# Design review: a nanobody against ribonuclease VapC

The starting design is a 116-residue nanobody (VHH) directed at ribonuclease VapC from Verrucomicrobiota. All structures and binding effects here are computed rather than measured, and the predictions may be mistaken.

Target sequence: MPAFLLDTNVLSEIRKGPSRAQPEVWQWWLAMKDQPLFLSVMTLGEIRKGIDRIASRDQPQALLLERWLEEVKESFKAQLIDITPAIAERWGRLQAIRVLPEVDALLASTALHHDLTLVTRNEVDFDGLGVRVLNPFLKG

Starting nanobody sequence: EVKLVESGGGLVQPGGSLRLSCAASGSTFIFNFMGWYRQTPGKQRDLVADISIDGDPGYGDSVKGRFTISRDNTKNTVYLQMNSLKPEDTAVYYCYGLRLFKRIYWGQGTQVTVSS

Structure prediction before any mutation:
């Protein structure tokens, strides 16, 4: 049974809903939403960063994103994966091979440690790292 | 228990208008999306329109320009103004409320019939 680790871009696209999300991503999510789907705790951090960066410019939108963040935390609960010492060591080994943005490397390390498929629009960024990658943004 | 209750369906002549409403009761949350699908006998439900919690609407191609969706988050209610109705708009219209990563909530449906 396949299990998936979603990155922030995939999660944000799904948030757009059936009429606005890219159809390939929406159809992928509808087909997979009952399968084991996971998030890294770092995805919560990325969402929080995005909220706080717009809070002074667009408080109403920031408040709506706050509600969304709380819903994500409630929905994923035990499917939120912590950065453990083992994952941190994998991250170090990965970064020795190839320098990636730190969150991307943590996502790849999390997926490798838990034998998950990383779902991302940036599949090329992970070439050669031994992680399985799926890009639902690609057309058919 | 969350319930979605549609109103405003009925029989109308081609070129006419109808306004559908759908109110959510029993909800302690605001849906990420509310909207409408329609279904004719023997076919799958087709997206008519939806609207995000932020008020951003989306429309199916066959209704774009003729239908307008809106929502009132304080009443947890979604509205569909249907203008220039055609016989092919005849269907059961289902309200839905989407709570991402939880579930999709559906109303019982309301019949819209466009016939001379």
């Amino acid at each position: 049974m396949p299990a998936f680790l979603l990155d922030t871009n995939v999660l944000s696209e799904i948030r757009k809903g059936p009429s606005r999300a890219q159809p390939e991503v929406w159809q992928w999510w509808l087909a997979m939403k009952d399968q084991p789907l996971f998030l890294s705790v770092m995805t919560l951090g990325e969402i929080r960063k995005g909220i706080d960066r717009i809070a002074s410019r667009d408080q109403p939108q920031a408040l709506l994103l706050e509600r969304w963040l709380e819903e994500v935390k409630e929905s994923f609960k035990a499917q939120l994966i912590d950065i453990t010492p083992a994952i941190a060591e994998r991250w170090g080994r990965l970064q020795a091979i190839r320098v990636l943005p730190e969150v991307d490397a943590l996502l790849a390390s999390t997926a490798l440690h838990h034998d998950l498929t990383l779902v991302t629009r940036n599949e090329v960024d992970f070439d050669g790292l031994g992680v399985r990658v799926l890009n639902p943004f690609l057309k058919g | 228990e969350v319930k979605l209750v549609e109103s405003g369906g009925g029989l109308v002549q081609p070129g006419g208008s109808l306004r559908l409403s759908c109110a959510a009761s029993g909800s302690t949350f605001i849906f990420n999306f509310m909207g409408w699908y329609r279904q004719t006998p023997g076919k799958q439900r087709d997206l008519v329109a939806d609207i995000s919690i932020d008020g951003d609407p989306g429309y199916g191609d066959s209704v774009k320009g003729r239908f307008t969706i809106s929502r009132d988050n304080t009443k947890n209610t979604v509205y569909l103004q249907m203008n220039s109705l055609k016989p092919e708009d005849t269907a059961v219209y289902y309200c839905y409320g989407l709570r991402l990563f939880k579930r999709i909530y559906w109303g019982q449906g309301t019949q819209v019939t466009v016939s001379s």

Numbering runs sequentially along each chain, not by an antibody scheme.

The nanobody sits across a group of target helices and the loop from G17 to R20. In CDR3, F101 nestles among the target's L11, I14, W29 and F76, L98 and L100 lean on target W26, and K102 forms a salt bridge with target E74. In CDR1, N32 hydrogen-bonds to target E71, and F33 covers target K16 and G17.

The target loop is held from several sides. Its P18 touches the binder's L47, D50 and Y96, its S19 hydrogen-bonds to D50, and its R20 meets D56 and the backbone of P57.

Every mutation is in the nanobody. Each mutant is built on, and compared with, the current lead, which at first is the starting design.

## 1. L98R

In the L98R mutant, the predicted interaction with the target is weakened. L98 in CDR3 rests against target W26, whereas with arginine the nanobody finds no reliable placement. A long, charged side chain probably suits this aromatic surface less well than a compact hydrocarbon. The starting design remains the lead.

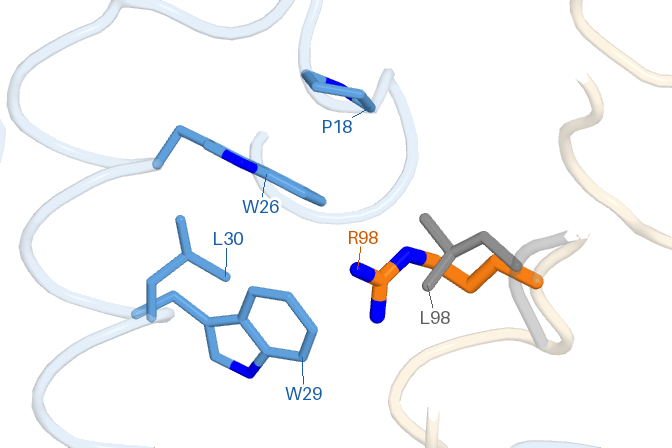
L98R with the mutant laid onto the earlier design's pose, showing the old side chain in gray, the new one in orange and target P18, W26, W29 and L30 in blue. Only one of the repeated predictions is pictured each time, with dashes for its possible hydrogen bonds; the discussion ignores those that don't recur across predictions.

## 2. L100M

If L100M is applied, binding is expected to go up. Leucine at this CDR3 position touches target W26, while methionine lies against a different patch, made of I14, R15 and W68. Its flexible, unbranched chain may help it settle there in this version of the loop. The mutant becomes the current lead.

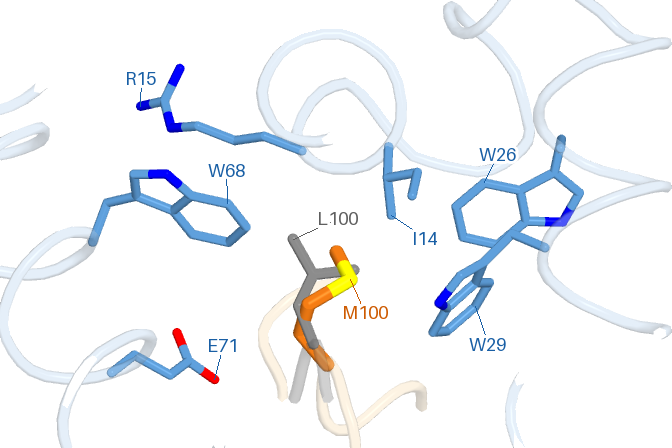
L100M with target I14, R15, W26, W29, W68 and E71.

## 3. D54F and F101M

For D54F with F101M, the computed verdict is a loss. In the current lead, D54 in CDR2 touches target L64, and F101 sits among target L11, W68, S75 and F76. The double mutant has no dependable pose. Removing the ring from a hydrophobic pocket is a plausible cause, but the two mutations cannot be separated, and neither is kept.

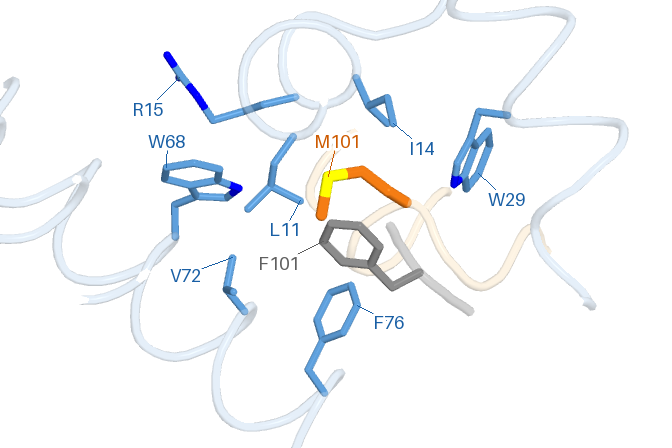
F101M with target L11, I14, R15, W29, W68, V72 and F76.

## 4. M100F

For predicted binding, M100F is neutral. Phenylalanine meets the same target residues as methionine, I14, R15 and W68, while the hydrogen bond from binder N32 to target E71 disappears. The patch seems to accept a single ring without rewarding it. M100 stays.

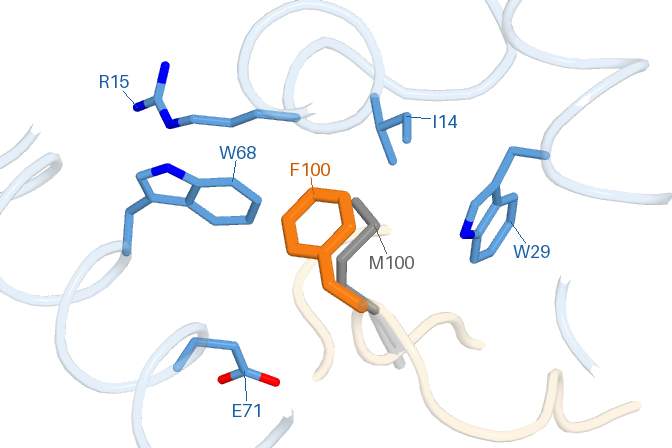
M100F with target I14, R15, W29, W68 and E71.

## 5. F101Y

In the F101Y mutant, the modelled interaction is strengthened. Tyrosine keeps phenylalanine's contacts with target L11, S75 and F76, adds I14 and V72, and hydrogen-bonds to both W68 and the backbone of L11. The likely explanation is that the ring fills the pocket while the added hydroxyl reaches polar partners within it.

Nearby, the backbone of binder M100 gains a hydrogen bond to target S75, K102 also touches S75, and I104 reaches target W29. Binder D54 loses its contact with target L64. The current lead now carries L100M and F101Y.

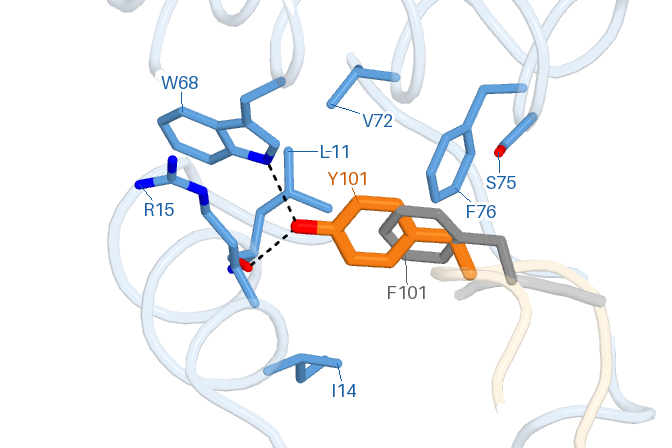
F101Y with target L11, I14, R15, W68, V72, S75 and F76.

## 6. I53K

With I53K, binding is predicted to stay flat. I53 in CDR2 has no consistent target contact, and lysine forms a salt bridge with target E71. The cost of stripping water from the two charges may offset their attraction. The mutation is not carried forward.

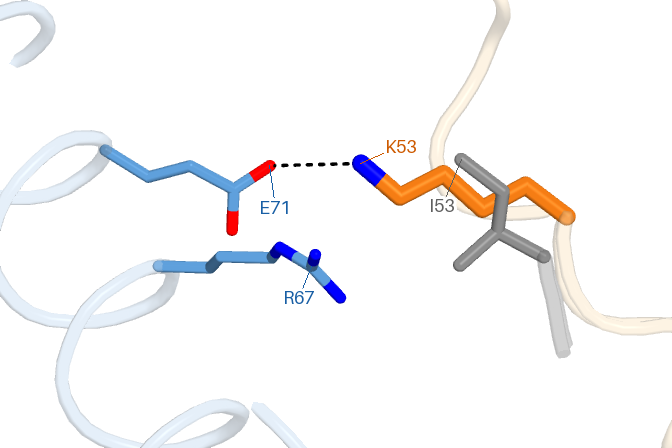
I53K with target R67 and E71.

## 7. M100W

M100W comes out as a predicted loss. In the current lead, M100 touches target I14, R15 and E71, and its backbone hydrogen-bonds to S75. Tryptophan keeps all of these but I14, and adds contact with W68 and a hydrogen bond to the backbone of R15.

Binder L98 and I104, however, both lose touch with target W29, which Y101 picks up. The bulky double ring may be displacing the rest of CDR3. Methionine is retained.

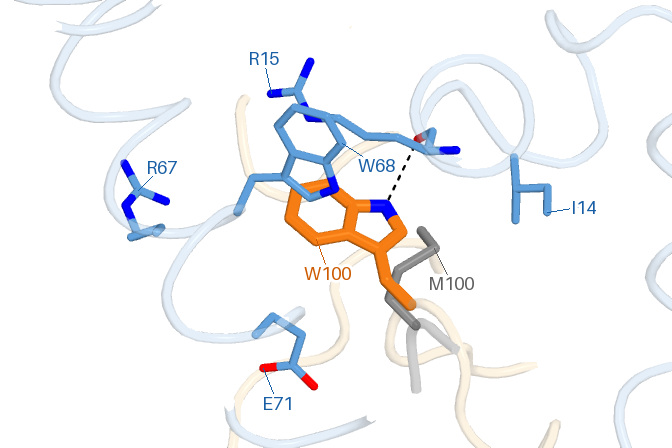
M100W with target I14, R15, R67, W68 and E71.

## 8. Y101R

For predicted binding, Y101R is strongly detrimental. Y101 fits among target L11, I14, V72, S75 and F76 and makes hydrogen bonds to L11 and W68. With arginine, no convincing pose emerges. Arginine can donate hydrogen bonds, but its charge is probably costly in such a hydrophobic pocket. The lead is unchanged.

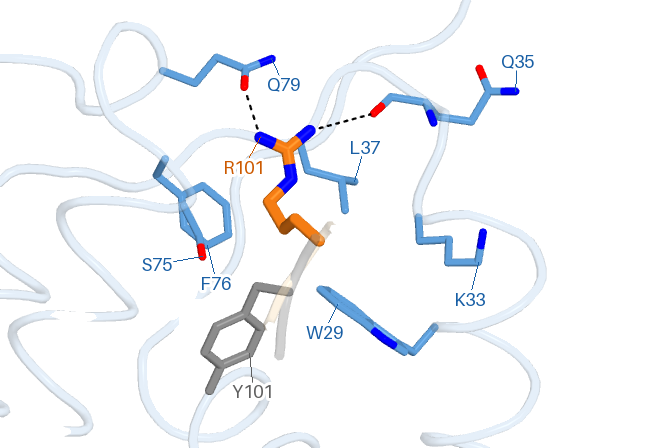
Y101R with target W29, K33, Q35, L37, S75, F76 and Q79.

## 9. Y101L

In the Y101L mutant, the computed interaction is greatly weakened. Leucine still touches target L11, I14 and F76 and picks up W29, but it gives up V72, S75 and both of tyrosine's hydrogen bonds.

Binder M100 also leaves target I14 and R15, and N32 loses its bond to target E71. New contacts, from binder F33 to target R15 and a salt bridge from R99 to target E71, do not compensate. Hydrophobicity alone appears insufficient here, and Y101 stays.

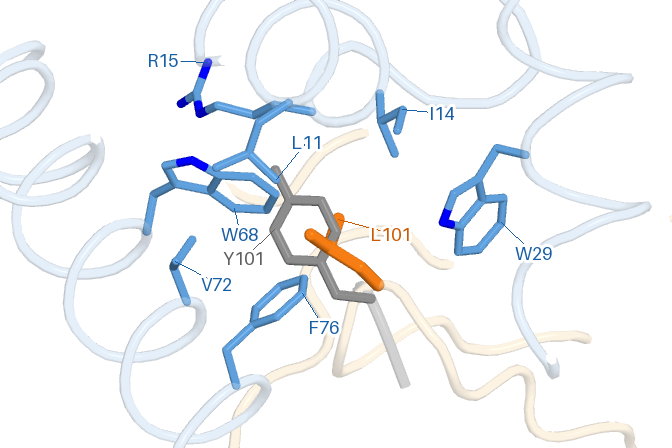
Y101L with target L11, I14, R15, W29, W68, V72 and F76.

## 10. Y101M

If Y101M is applied, binding is expected to fall sharply. Methionine reaches only target I14, W29 and F76, and makes neither hydrogen bond. Binder R99 again pairs with target E71, and D54 regains target L64, but the links from N32 to E71, M100 to I14 and I104 to W29 are lost. Flexibility seems no substitute for a rigid ring with a polar tip, and the mutant is set aside.

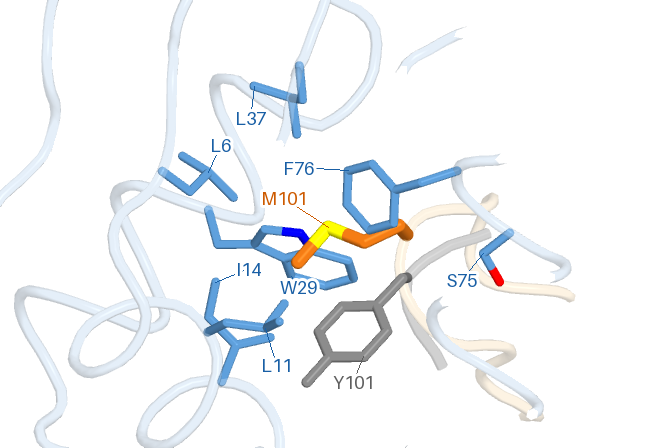
Y101M with target L6, L11, I14, W29, L37, S75 and F76.

## 11. R99S and Y101L

The computed verdict on R99S with Y101L is a large loss. R99 in CDR3 has no steady partner in the current lead, while Y101 occupies the pocket, and the double mutant cannot be placed with confidence. Y101L alone already carries a large predicted penalty, so this says little about serine except that it offers no rescue. Neither mutation is kept.

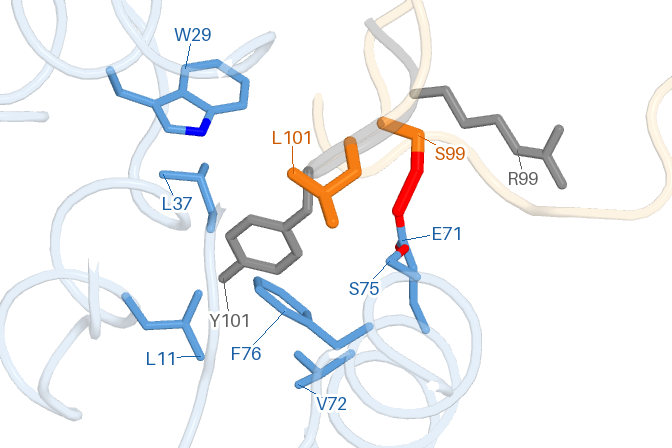
Y101L and R99S with target L11, W29, L37, E71, V72, S75 and F76.

## 12. P57E and Y101V

Together, P57E and Y101V are predicted to be highly detrimental. The mutant replaces the CDR2 proline whose backbone hydrogen-bonds to target R20, along with the pocket tyrosine, and yields no trustworthy pose. Short, branched valine is unlikely to fill tyrosine's space, although the share due to P57E is unknown. The current lead stands.

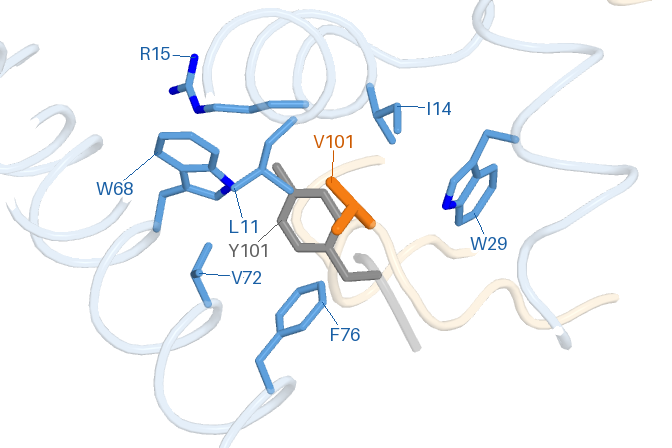
Y101V with target L11, I14, R15, W29, W68, V72 and F76.

## 13. G58P

In the G58P mutant, the predicted interaction is preserved. G58 in CDR2 only grazes target S19, and proline only grazes R20. Binder D50 loses its contact with target P18 and its hydrogen bond to the backbone of S19, with no clear net effect. This edge of the interface appears to tolerate a stiffer backbone, but glycine stays.

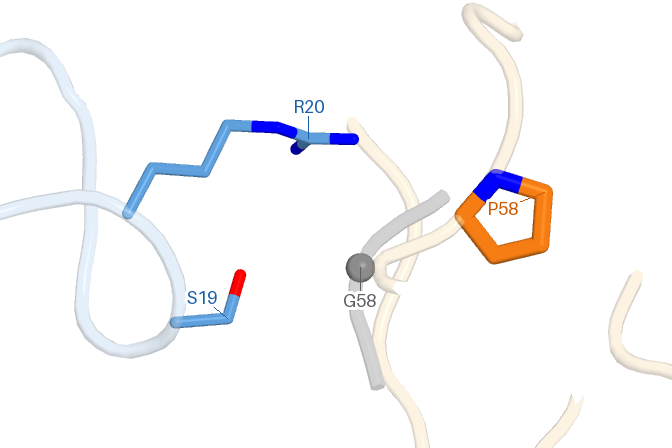
G58P with target S19 and R20.

## 14. N32D and M100L

When N32D and M100L are applied together, binding is expected to rise. In CDR1, aspartate trades asparagine's hydrogen bond to target E71 for a close approach of two negative charges, which is normally unfavorable. Leucine, the original residue at 100, now makes the same contacts as methionine: target I14, R15 and E71, plus the backbone bond to S75. Binder Y101 loses its contact with target V72.

These contacts do not explain the gain, and neither mutation can be credited alone. Methionine's earlier advantage may depend on its neighbors, since it was seen beside F101. The new lead differs from the start by N32D and F101Y.

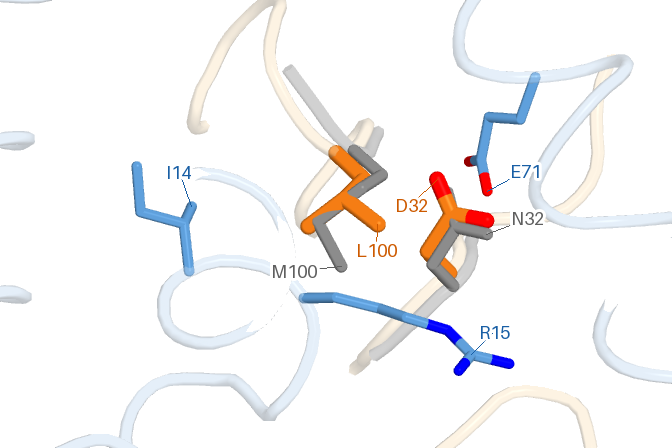
M100L and N32D with target I14, R15 and E71.

## 15. F33L

F33L registers as a predicted loss. F33 in CDR1 lies over target K16 and G17, whereas leucine only brushes R15, K16 and G17. Binder I104 also loses target L30 and K33, although I53 gains target R67. Glycine leaves its backbone exposed, and a flat ring probably covers it better than a branched chain does. F33 is retained.

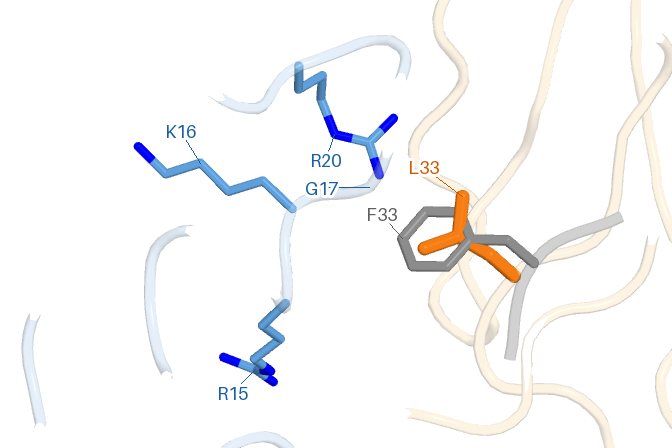
F33L with target R15, K16, G17 and R20.

## 16. K102L

For predicted binding, K102L is detrimental. Leucine keeps this CDR3 position's contact with target S75 but cannot make lysine's salt bridge to E74. A new contact between binder F33 and target P18 does not make up the difference. Unlike the pair introduced by I53K, this charge pair appears to contribute, and K102 stays.

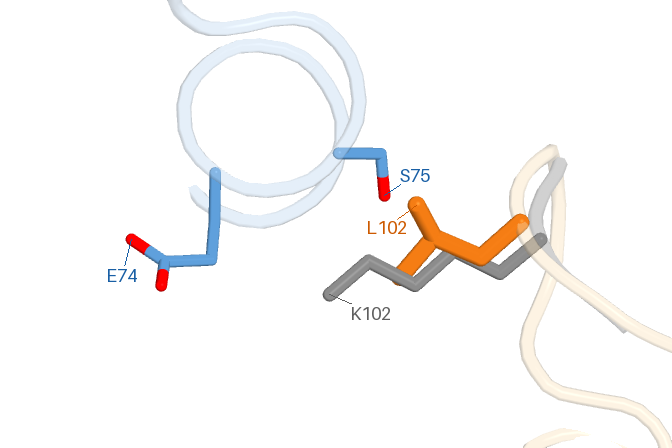
K102L with target E74 and S75.

## 17. Y96F

In the Y96F mutant, the modelled interaction is strengthened. Both rings rest against target P18 at the base of CDR3. Elsewhere, binder F33 gains contact with P18, and Y101 recovers target V72. The Y96 hydroxyl has no hydrogen bond to the target, so removing it may spare the cost of burying an unpaired polar group. The mutant becomes the current lead.

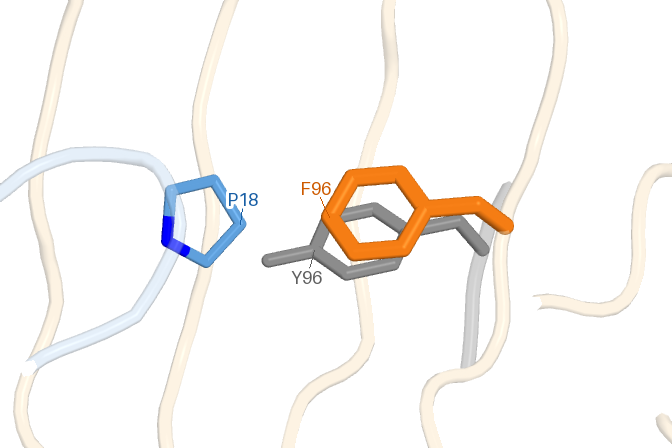
Y96F with target P18.

## The final design

The best design overall carries N32D, Y96F and F101Y, with position 100 back to leucine. Its predicted binding is far better than that of the start, and its interface is modelled with confidence. That interface also includes a hydrogen bond from framework Y37 to target W26 and a salt bridge from binder D54 to target R67.

Final nanobody sequence: EVKLVESGGGLVQPGGSLRLSCAASGSTFIFDFMGWYRQTPGKQRDLVADISIDGDPGYGDSVKGRFTISRDNTKNTVYLQMNSLKPEDTAVYYCFGLRLYKRIYWGQGTQVTVSS

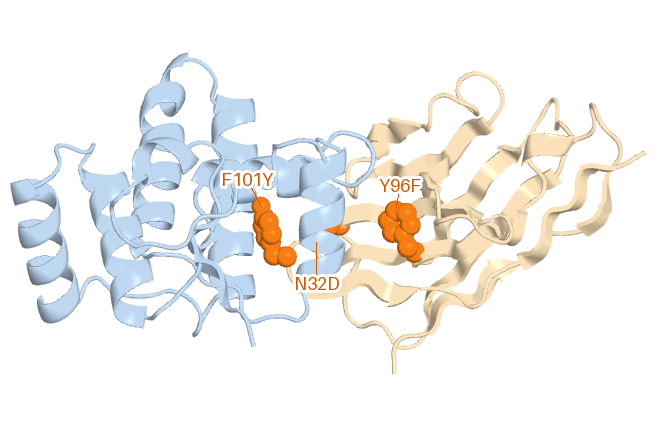
The whole final complex, with the target in pale blue, the nanobody in pale orange and the side chains that differ from the start as orange spheres.

## What this target wants from a binder

Above all, the predictions favor tyrosine at binder position 101, with its ring among target L11, I14, V72, S75 and F76 and hydrogen bonds to W68 and the L11 backbone. Phenylalanine does less well, and leucine, methionine and arginine do far worse.

Around the target's K16, G17 and P18, they favor aromatic rings, with phenylalanine at both binder 33 and 96. They also favor leucine over arginine at 98, against target W26 and W29, and lysine at 102, opposite target E74. Position 100 suits a medium-sized hydrophobic side chain, with the best choice apparently depending on context. D32 is supported only in combination with L100, so its closeness to target E71 is no general recipe.

The predictions argue against a positive charge at 98 or 101, tryptophan at 100, and leucine at 33 or 102. They show no benefit from a new salt bridge at 53 or a proline at 58, so an added contact or a stiffer loop should not be assumed to help.